Client: A tyrosine in one loop of my target touches all three CDRs of my starting nanobody. The target is a SPRY domain-containing protein from Streblomastix strix, possibly just one domain of it.

Target: MKYEIGIGIIDAKQNDIPHPFNYNNPRNNNTICLVGFTPFVKGNAKYGSGCKEIKQGDKVNVIVDLQSNPHTFCLAINKLIQPFCVKLIPNRVKFILLFGEKDGEWEFNSLEELAQGIDLSKIEERKCFKYE

Starting nanobody: QVKLEESGGGLVQAGRSLRLSCAASEHFSSLNAIGWFRQAPGKERESVAVITISDGELSYADSVKGRFTISRDNAKKTLYLQMNSLKPEDTAVYYCAAFRKGSMFERSWGQGTQVTVSS

Predicted starting complex, target first:
Amino acid sequence: MKYEIGIGIIDAKQNDIPHPFNYNNPRNNNTICLVGFTPFVKGNAKYGSGCKEIKQGDKVNVIVDLQSNPHTFCLAINKLIQPFCVKLIPNRVKFILLFGEKDGEWEFNSLEELAQGIDLSKIEERKCFKYE
Amino acid sequence: QVKLEESGGGLVQAGRSLRLSCAASEHFSSLNAIGWFRQAPGKERESVAVITISDGELSYADSVKGRFTISRDNAKKTLYLQMNSLKPEDTAVYYCAAFRKGSMFERSWGQGTQVTVSS
């Protein structure tokens, strides 16, 4: 049985990470994540996204812009911005790491503040979702 | 695990049609979604077409909209992909994948079927 790994954010108002992390758990309603190559917005899968599958050795950047209007979420994998954007995200968020197996591993490399927001015009409009 | 077996691949001339089938070992009611993915040589595997089981919603990659049609036969537990107006760019191994209820992390894959589109 192969299990995927994931990464994303959770609304900071929620104090616990949902477990089990599945689409029928209502506590997933406060999350945005990419699991494998499937985006999930508030627990709802966005199939057909075109996102790259996260694999061992990939470098993933979770990018949250809380200075622009609207606030946005996006991801880069190996410096390539993924075709998945979420707008109107919560004002305060926590980063989350997701494992389908107990022995999964993520390596934290950095937390950086960017001088400029990410140019989201390269992401097609239909790949941009509203959090609300 | 859901067992999935693809069939219907082959060599086909550009502009022609091909129909893929995927036989599943379980009724589709046990799934969140089922769909077709493909991997061309040297490229990452990408989504082609997916059915969300609960509401019947269909998702297609932009590159195949208007040319490919996903469908299913619940009684036969079989998923189909009708591929019309094939292009050389559609050359890939096509995989059936099922997303079982109960976990966002569990996914079953078939072994794949080769589709080669000659110009």
């Amino acid at each position: 049985m192969k299990y995927e790994i994931g990464i994303g954010i959770i609304d900071a108002k929620q104090n616990d990470i949902p477990h089990p992390f599945n689409y029928n758990n209502p506590r997933n309603n406060n999350t945005i994540c990419l699991v494998g190559f499937t985006p999930f917005v508030k627990g709802n899968a966005k199939y057909g996204s075109g996102c790259k599958e996260i694999k061992q050795g990939d470098k993933v950047n979770v990018i949250v812009d809380l200075q622009s209007n609207p606030h946005t979420f996006c991801l880069a994998i190996n410096k390539l911005i993924q075709p998945f954007c979420v707008k109107l995200i919560p004002n305060r968020v926590k980063f989350i790491l997701l494992f389908g197996e107990k022995d999964g591993e993520w390596e934290f490399n950095s937390l950086e503040e960017l001088a400029q927001g990410i140019d989201l015009s390269k992401i097609e409009e239909r790949k941009c979702f509203k959090y609300e | 695990q859901v067992k999935l077996e693809e069939s219907g691949g082959g060599l086909v001339q550009a502009g022609r049609s091909l129909r893929l089938s995927c036989a599943a070992s379980e009724h589709f009611s046990s799934l969140n979604a089922i769909g077709w993915f493909r991997q061309a040589p040297g490229k990452e595997r990408e989504s082609v077409a997916v059915i969300t089981i609960s509401d019947g919603e269909l998702s297609y990659a932009d590159s195949v909209k208007g040319r490919f049609t996903i469908s299913r036969d619940n009684a036969k537990k079989t998923l189909y992909l009708q591929m019309n107006s094939l292009k050389p760019e559609d050359t890939a191994v096509y995989y059936c994948a099922a997303f079982r209820k109960g976990s966002m992390f569990e996914r079953s894959w078939g072994q794949g079927t080769q589709v080669t589109v000659s110009s």

Consultant: That is Tyr47, numbering each chain sequentially rather than by an antibody scheme. Nearby, the binder's CDR3 covers a hydrophobic patch around target Phe21 and Val35 and reaches the strand carrying Lys2, Tyr3 and Glu4. Every structure and binding effect we discuss is computed, not measured.

Client: All mutations are in the binder. What about p.Glu106Met + p.Arg107Glu? In CDR3, Glu106 hydrogen-bonds to target Tyr3, while Arg107 forms a salt bridge with Glu4 and rests on the target's Phe37.

Consultant: The predicted effect is negative, and no reliable pose emerges. Glu107 may be repelled by target Glu4, but the two mutations cannot be separated.

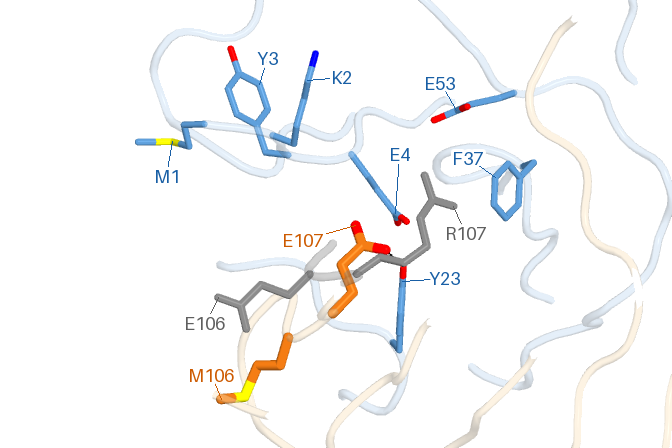
The site of p.Glu106Met + p.Arg107Glu near target Tyr3 and Glu4, with old side chains gray, new ones orange and target residues blue. Each close-up shows one of several predicted models, with close polar atoms joined by dashes; the description keeps to bonds found in a majority of the models.

Client: And p.Asn32Phe? This CDR1 asparagine lies against target Tyr23 and hydrogen-bonds to it.

Consultant: That variant is predicted to bind more weakly, with its placement uncertain. Phenylalanine cannot make that hydrogen bond and may be too bulky here.

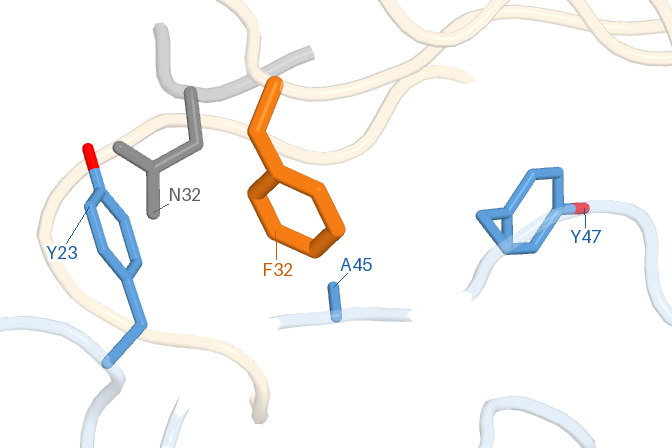
The p.Asn32Phe mutation beside target Tyr23 and Tyr47.

Client: How about p.Met104Val + p.Glu106Leu? Met104, in CDR3, touches target Phe21, Asn22, Tyr23 and Phe40, and Glu106 still bonds to Tyr3.

Consultant: Predicted binding is essentially unchanged, so the parent sequence stays. Val104 keeps those neighbors and adds Val35, while Leu106 rests on Tyr3 without a hydrogen bond. That bond seems dispensable, unless the mutations offset each other.

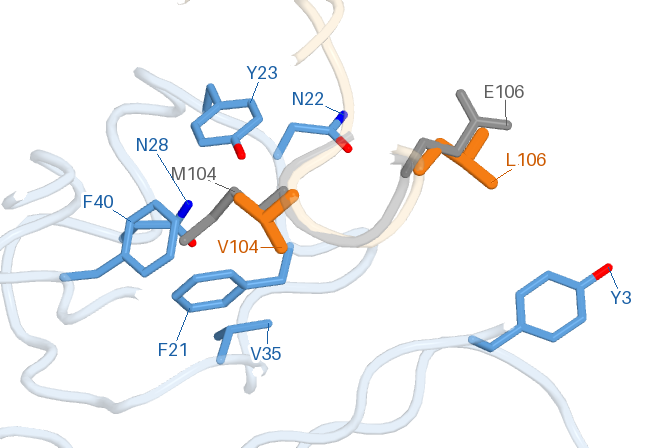
The p.Met104Val + p.Glu106Leu pair with target Tyr3, Phe21, Tyr23 and Val35.

Client: What does p.Ser103Asn do? This CDR3 serine only grazes target Asn22 and Tyr23.

Consultant: The modelled interaction stays about level, and the mutation is not kept. Asn103 contacts target Tyr3, and binder Phe105 gains a backbone hydrogen bond with Glu4, apparently without net benefit.

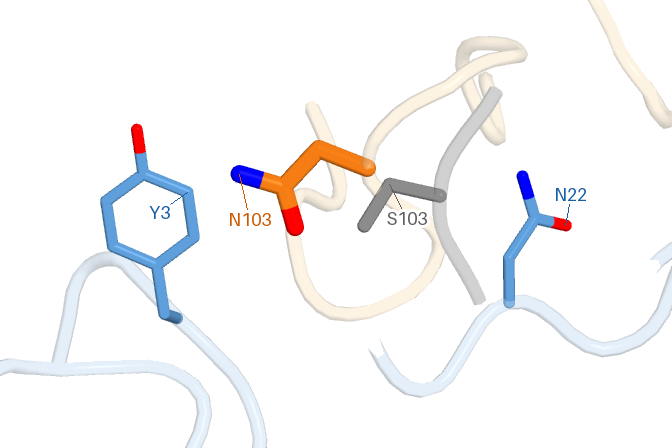
The p.Ser103Asn mutation near target Tyr3 and Asn22.

Client: Now take p.Arg107Ser, replacing the arginine that pairs with target Glu4 and leans on target Phe37.

Consultant: It is predicted to improve binding and becomes the parent sequence. Ser107 hydrogen-bonds to Glu4 and to the backbone of target Lys2, including a backbone-to-backbone bond. Binder Phe105 also bonds to the Glu4 backbone, and Asn32 to Tyr47, though Phe99 loses its packing there. A small side chain probably lets CDR3 settle along the target strand, outweighing the lost salt bridge.

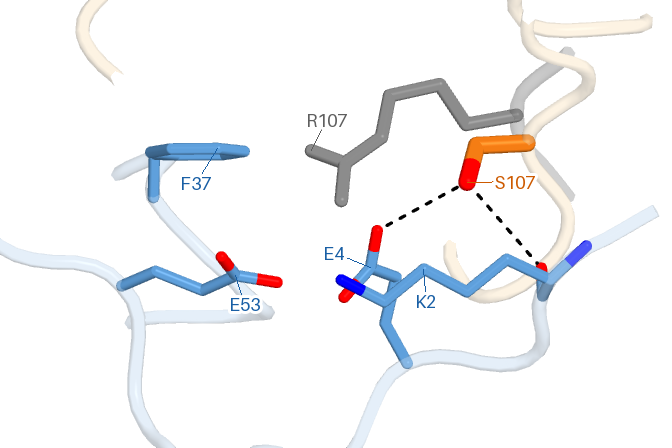
The p.Arg107Ser mutation beside target Lys2, Glu4 and Phe37.

Client: What about p.Phe99Leu? In this parent sequence, the CDR3 phenylalanine just brushes target Tyr23 and Tyr47.

Consultant: The predicted effect is strongly negative, leaving no dependable pose. Such light contacts do not explain it. Perhaps the ring supports the shape of CDR3.

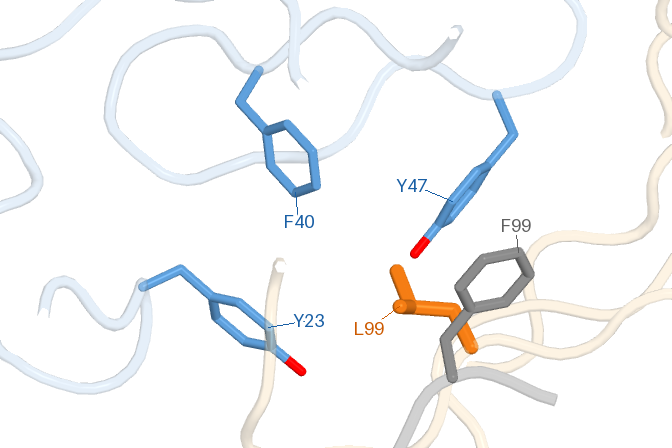
The p.Phe99Leu mutation near target Tyr23, Phe40 and Tyr47.

Client: And p.Ser107Tyr, where the serine bonds to target Lys2 and Glu4?

Consultant: The modelled interaction gets weaker. Tyr107 lies against the target's Glu4 and Phe37, but the serine's hydrogen bonds disappear, as does the bond from binder Asn32 to Tyr47. The ring likely holds the loop away from the strand.

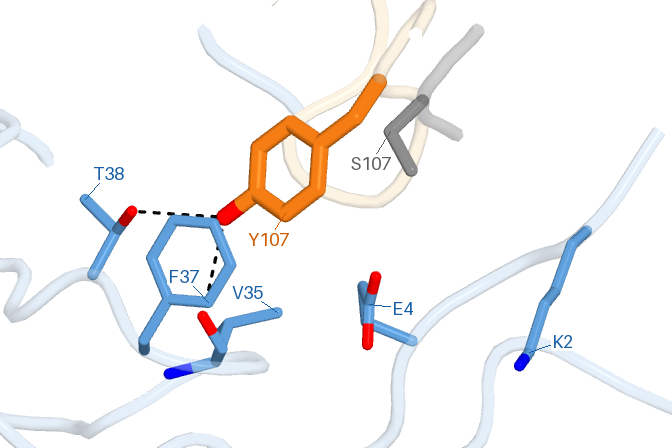
The p.Ser107Tyr mutation with target Lys2, Glu4 and Phe37.

Client: How does p.Ala33Val + p.Glu106Phe fare? Ala33 in CDR1 touches target Tyr47, and Glu106 now lies against Met1 and Tyr3.

Consultant: This variant is predicted to bind much more weakly, and its pose is unresolved. Valine may crowd Tyr47, though either mutation could be responsible.

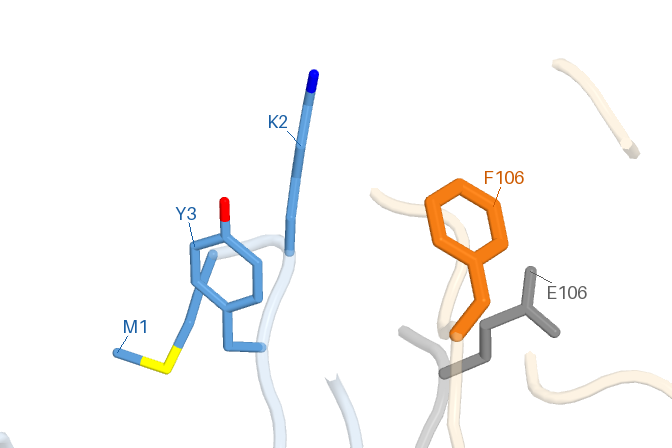
The p.Glu106Phe mutation beside target Met1, Lys2 and Tyr3.

Client: Consider p.Lys101Phe + p.Phe105Trp, both in CDR3. Lys101 hardly reaches target Tyr23. Phe105 bonds to the Glu4 backbone and nestles among Phe21, Val35, Leu98, Phe99 and Gly100 of the target.

Consultant: Together they are predicted to impair binding. Phe101 gains target Asn22, Tyr23 and Phe40. Trp105 keeps the backbone bond but trades the target's Phe21, Leu98, Phe99 and Gly100 for Phe40 and Tyr47. The indole may be too large for the pocket, although Phe101 could also disturb the loop.

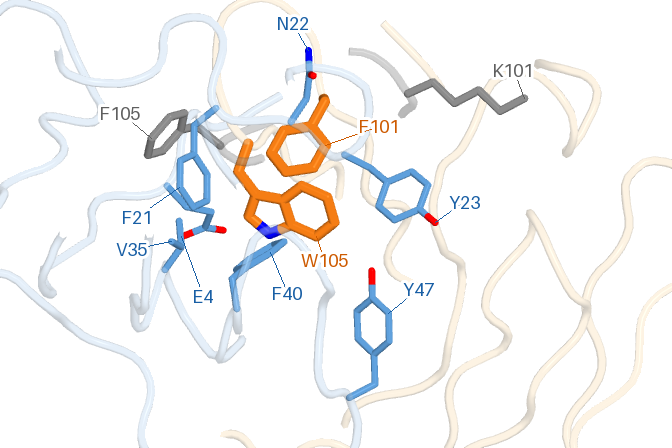
The p.Lys101Phe + p.Phe105Trp pair among target Phe21, Tyr23, Val35, Phe40 and Tyr47.

Client: What about p.Ser59Asn + p.Ser103Asn? Ser59 in CDR2 touches target Tyr47, and Ser103 skims Asn22 and Tyr23.

Consultant: The predicted effect is positive, and both enter the parent sequence. Asn59 hydrogen-bonds to the Tyr47 backbone and to Arg126, and rests on Gly48. Asn103 makes only faint contact with Tyr23. It was neutral on an earlier parent sequence, so the longer polar reach of Asn59 is the likelier cause, though that mutation is never seen alone.

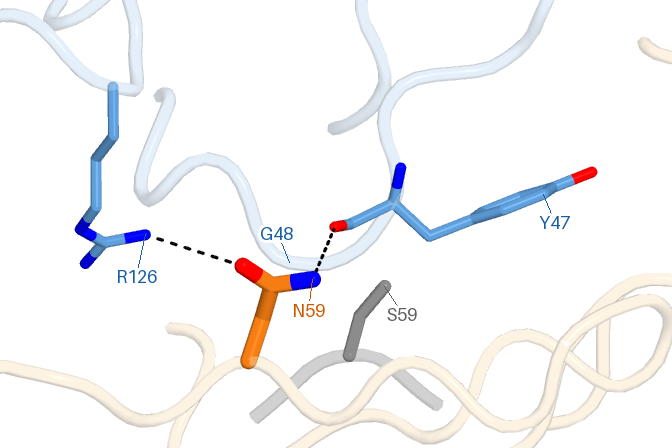
The p.Ser59Asn mutation with target Tyr47, Gly48 and Arg126.

Client: And p.Glu106Phe + p.Ser107Arg? Glu106 rests on target Met1 and Tyr3, while Ser107 bonds to Lys2 and Glu4.

Consultant: Here the modelled interaction gets weaker. Phe106 keeps the same neighbors. Arg107 forms salt bridges with target Glu4 and Glu53 and touches its Phe37, but the Lys2 backbone bond is gone. That fits the earlier preference for serine, though Phe106 may contribute.

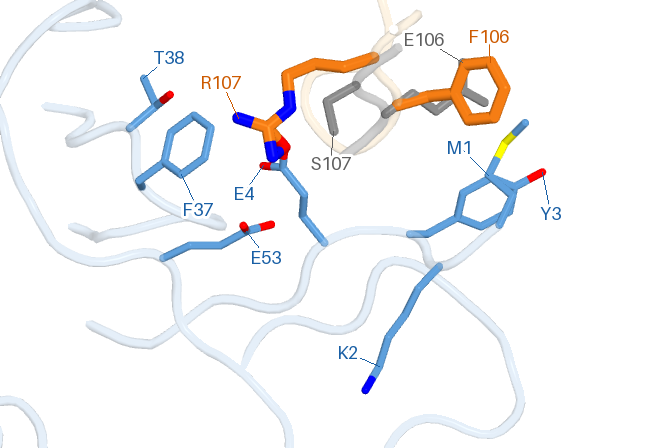
The p.Glu106Phe + p.Ser107Arg pair near target Met1, Tyr3, Glu4 and Glu53.

Client: What happens with p.Phe99Trp + p.Met104Leu? Binder Phe99 now sits against target Tyr47, and Met104 against Phe21, Asn22, Tyr23, Val35 and Phe40.

Consultant: The variant is predicted to bind more tightly and takes over as the parent sequence. Trp99 stays on Tyr47, and Leu104 keeps all those neighbors except Val35. The contacts explain little. A broader ring or a less flexible hydrophobic side chain might fit better, but neither can be credited alone.

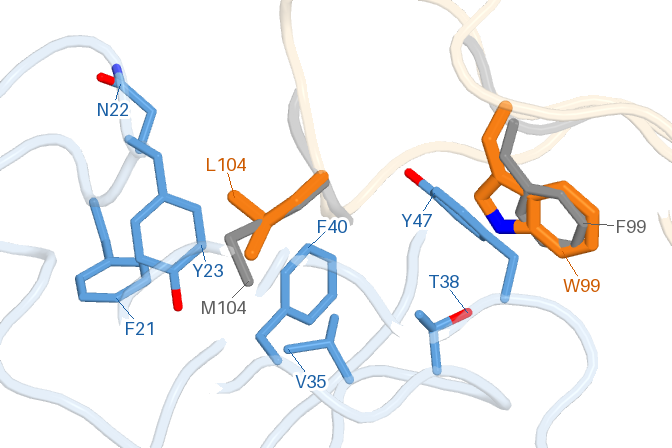
The p.Phe99Trp + p.Met104Leu pair with target Phe21, Tyr23, Phe40 and Tyr47.

Client: How about p.Leu104Asn + p.Ser107Trp? Leu104 sits among target Phe21, Tyr23 and Phe40, and Ser107 holds Lys2 and Glu4.

Consultant: They are predicted to impair binding severely, with no trustworthy pose. A polar amide among aromatic rings and a bulky indole against the strand are both plausible causes.

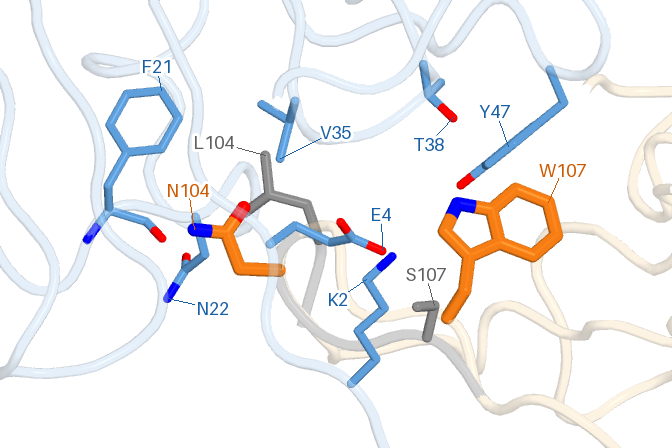
The p.Leu104Asn + p.Ser107Trp pair with target Lys2, Glu4, Phe21 and Asn22.

Client: And p.Leu104Gln + p.Phe105Pro? Leu104 has the same aromatic neighbors, while Phe105 fills its pocket and bonds to the target's Glu4 backbone.

Consultant: The predicted effect is negative. Gln104 leaves its patch for target Tyr3. Pro105 touches Phe21, Tyr23 and Val35 but loses the rest of the pocket and, having no amide hydrogen, cannot donate a backbone bond. Binder Glu106 also leaves Met1 and Tyr3, and Asp62 loses its salt bridge with Arg126. Both mutations probably loosen the fit.

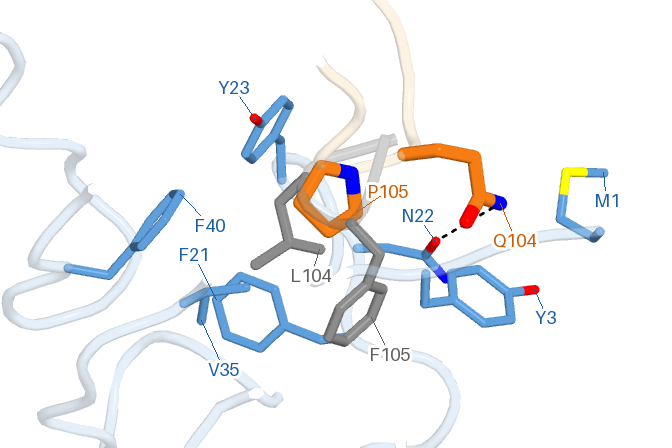
The p.Leu104Gln + p.Phe105Pro pair near target Tyr3, Phe21, Tyr23 and Val35.

Client: What about p.Trp99Leu, where the tryptophan rests on target Tyr47?

Consultant: The modelled interaction gets much weaker, and no convincing pose remains. Leucine has now been costly in place of both phenylalanine and tryptophan, suggesting that this position needs an aromatic ring.

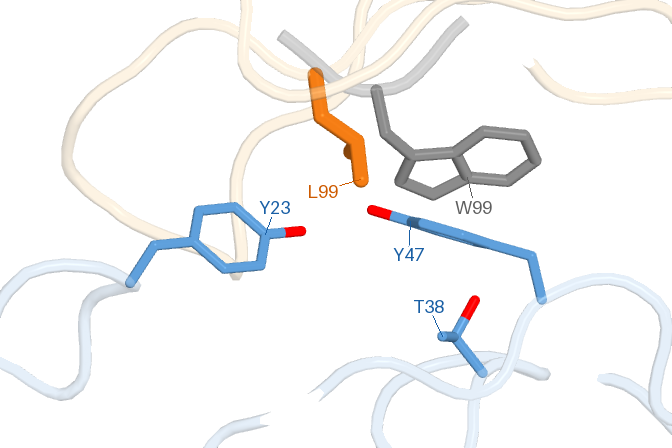
The p.Trp99Leu mutation beside target Tyr23, Thr38 and Tyr47.

Client: Which design comes out best overall?

Consultant: The one carrying p.Ser59Asn + p.Phe99Trp + p.Ser103Asn + p.Met104Leu + p.Arg107Ser. It is predicted to bind much more tightly than the starting nanobody, with a confidently modelled interface.

Final nanobody: QVKLEESGGGLVQAGRSLRLSCAASEHFSSLNAIGWFRQAPGKERESVAVITISDGELNYADSVKGRFTISRDNAKKTLYLQMNSLKPEDTAVYYCAAWRKGNLFESSWGQGTQVTVSS

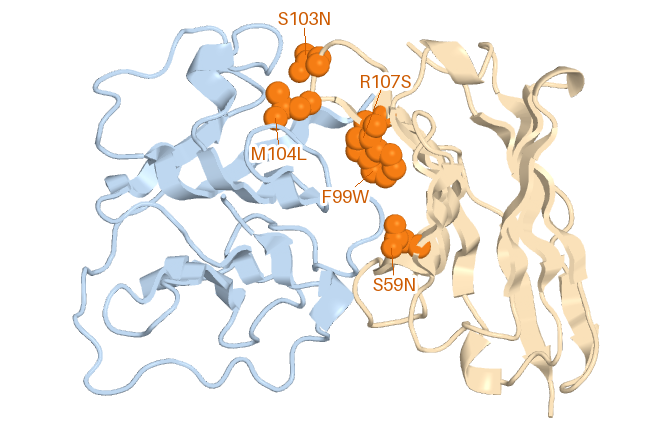
The whole final complex, with the target pale blue, the binder pale orange and side chains that differ from the start as orange spheres.

Client: So what does this target want from a binder?

Consultant: The predictions favor a CDR3 that follows the target strand while covering the hydrophobic patch. That means serine at binder position 107 to bond with Lys2 and Glu4, phenylalanine at 105 in the pocket by Phe21 and Val35, and an aliphatic side chain such as leucine at 104. Around target Tyr47, they favor an aromatic residue at 99, asparagine at 32 and probably at 59, and apparently a small residue at 33. Positions 103 and 106 look more tolerant. In the framework, binder Phe37, Arg45 and Trp109 cover the target's Phe37, while Glu44 and Asp62 pair with Lys55 and Arg126.

The predictions argue against leucine at 99, phenylalanine at 32, and bulk at 107, even when it offers a salt bridge. Polar residues at 104, tryptophan or proline at 105, and glutamate at 107 also look unfavorable, though that evidence comes only from paired mutations.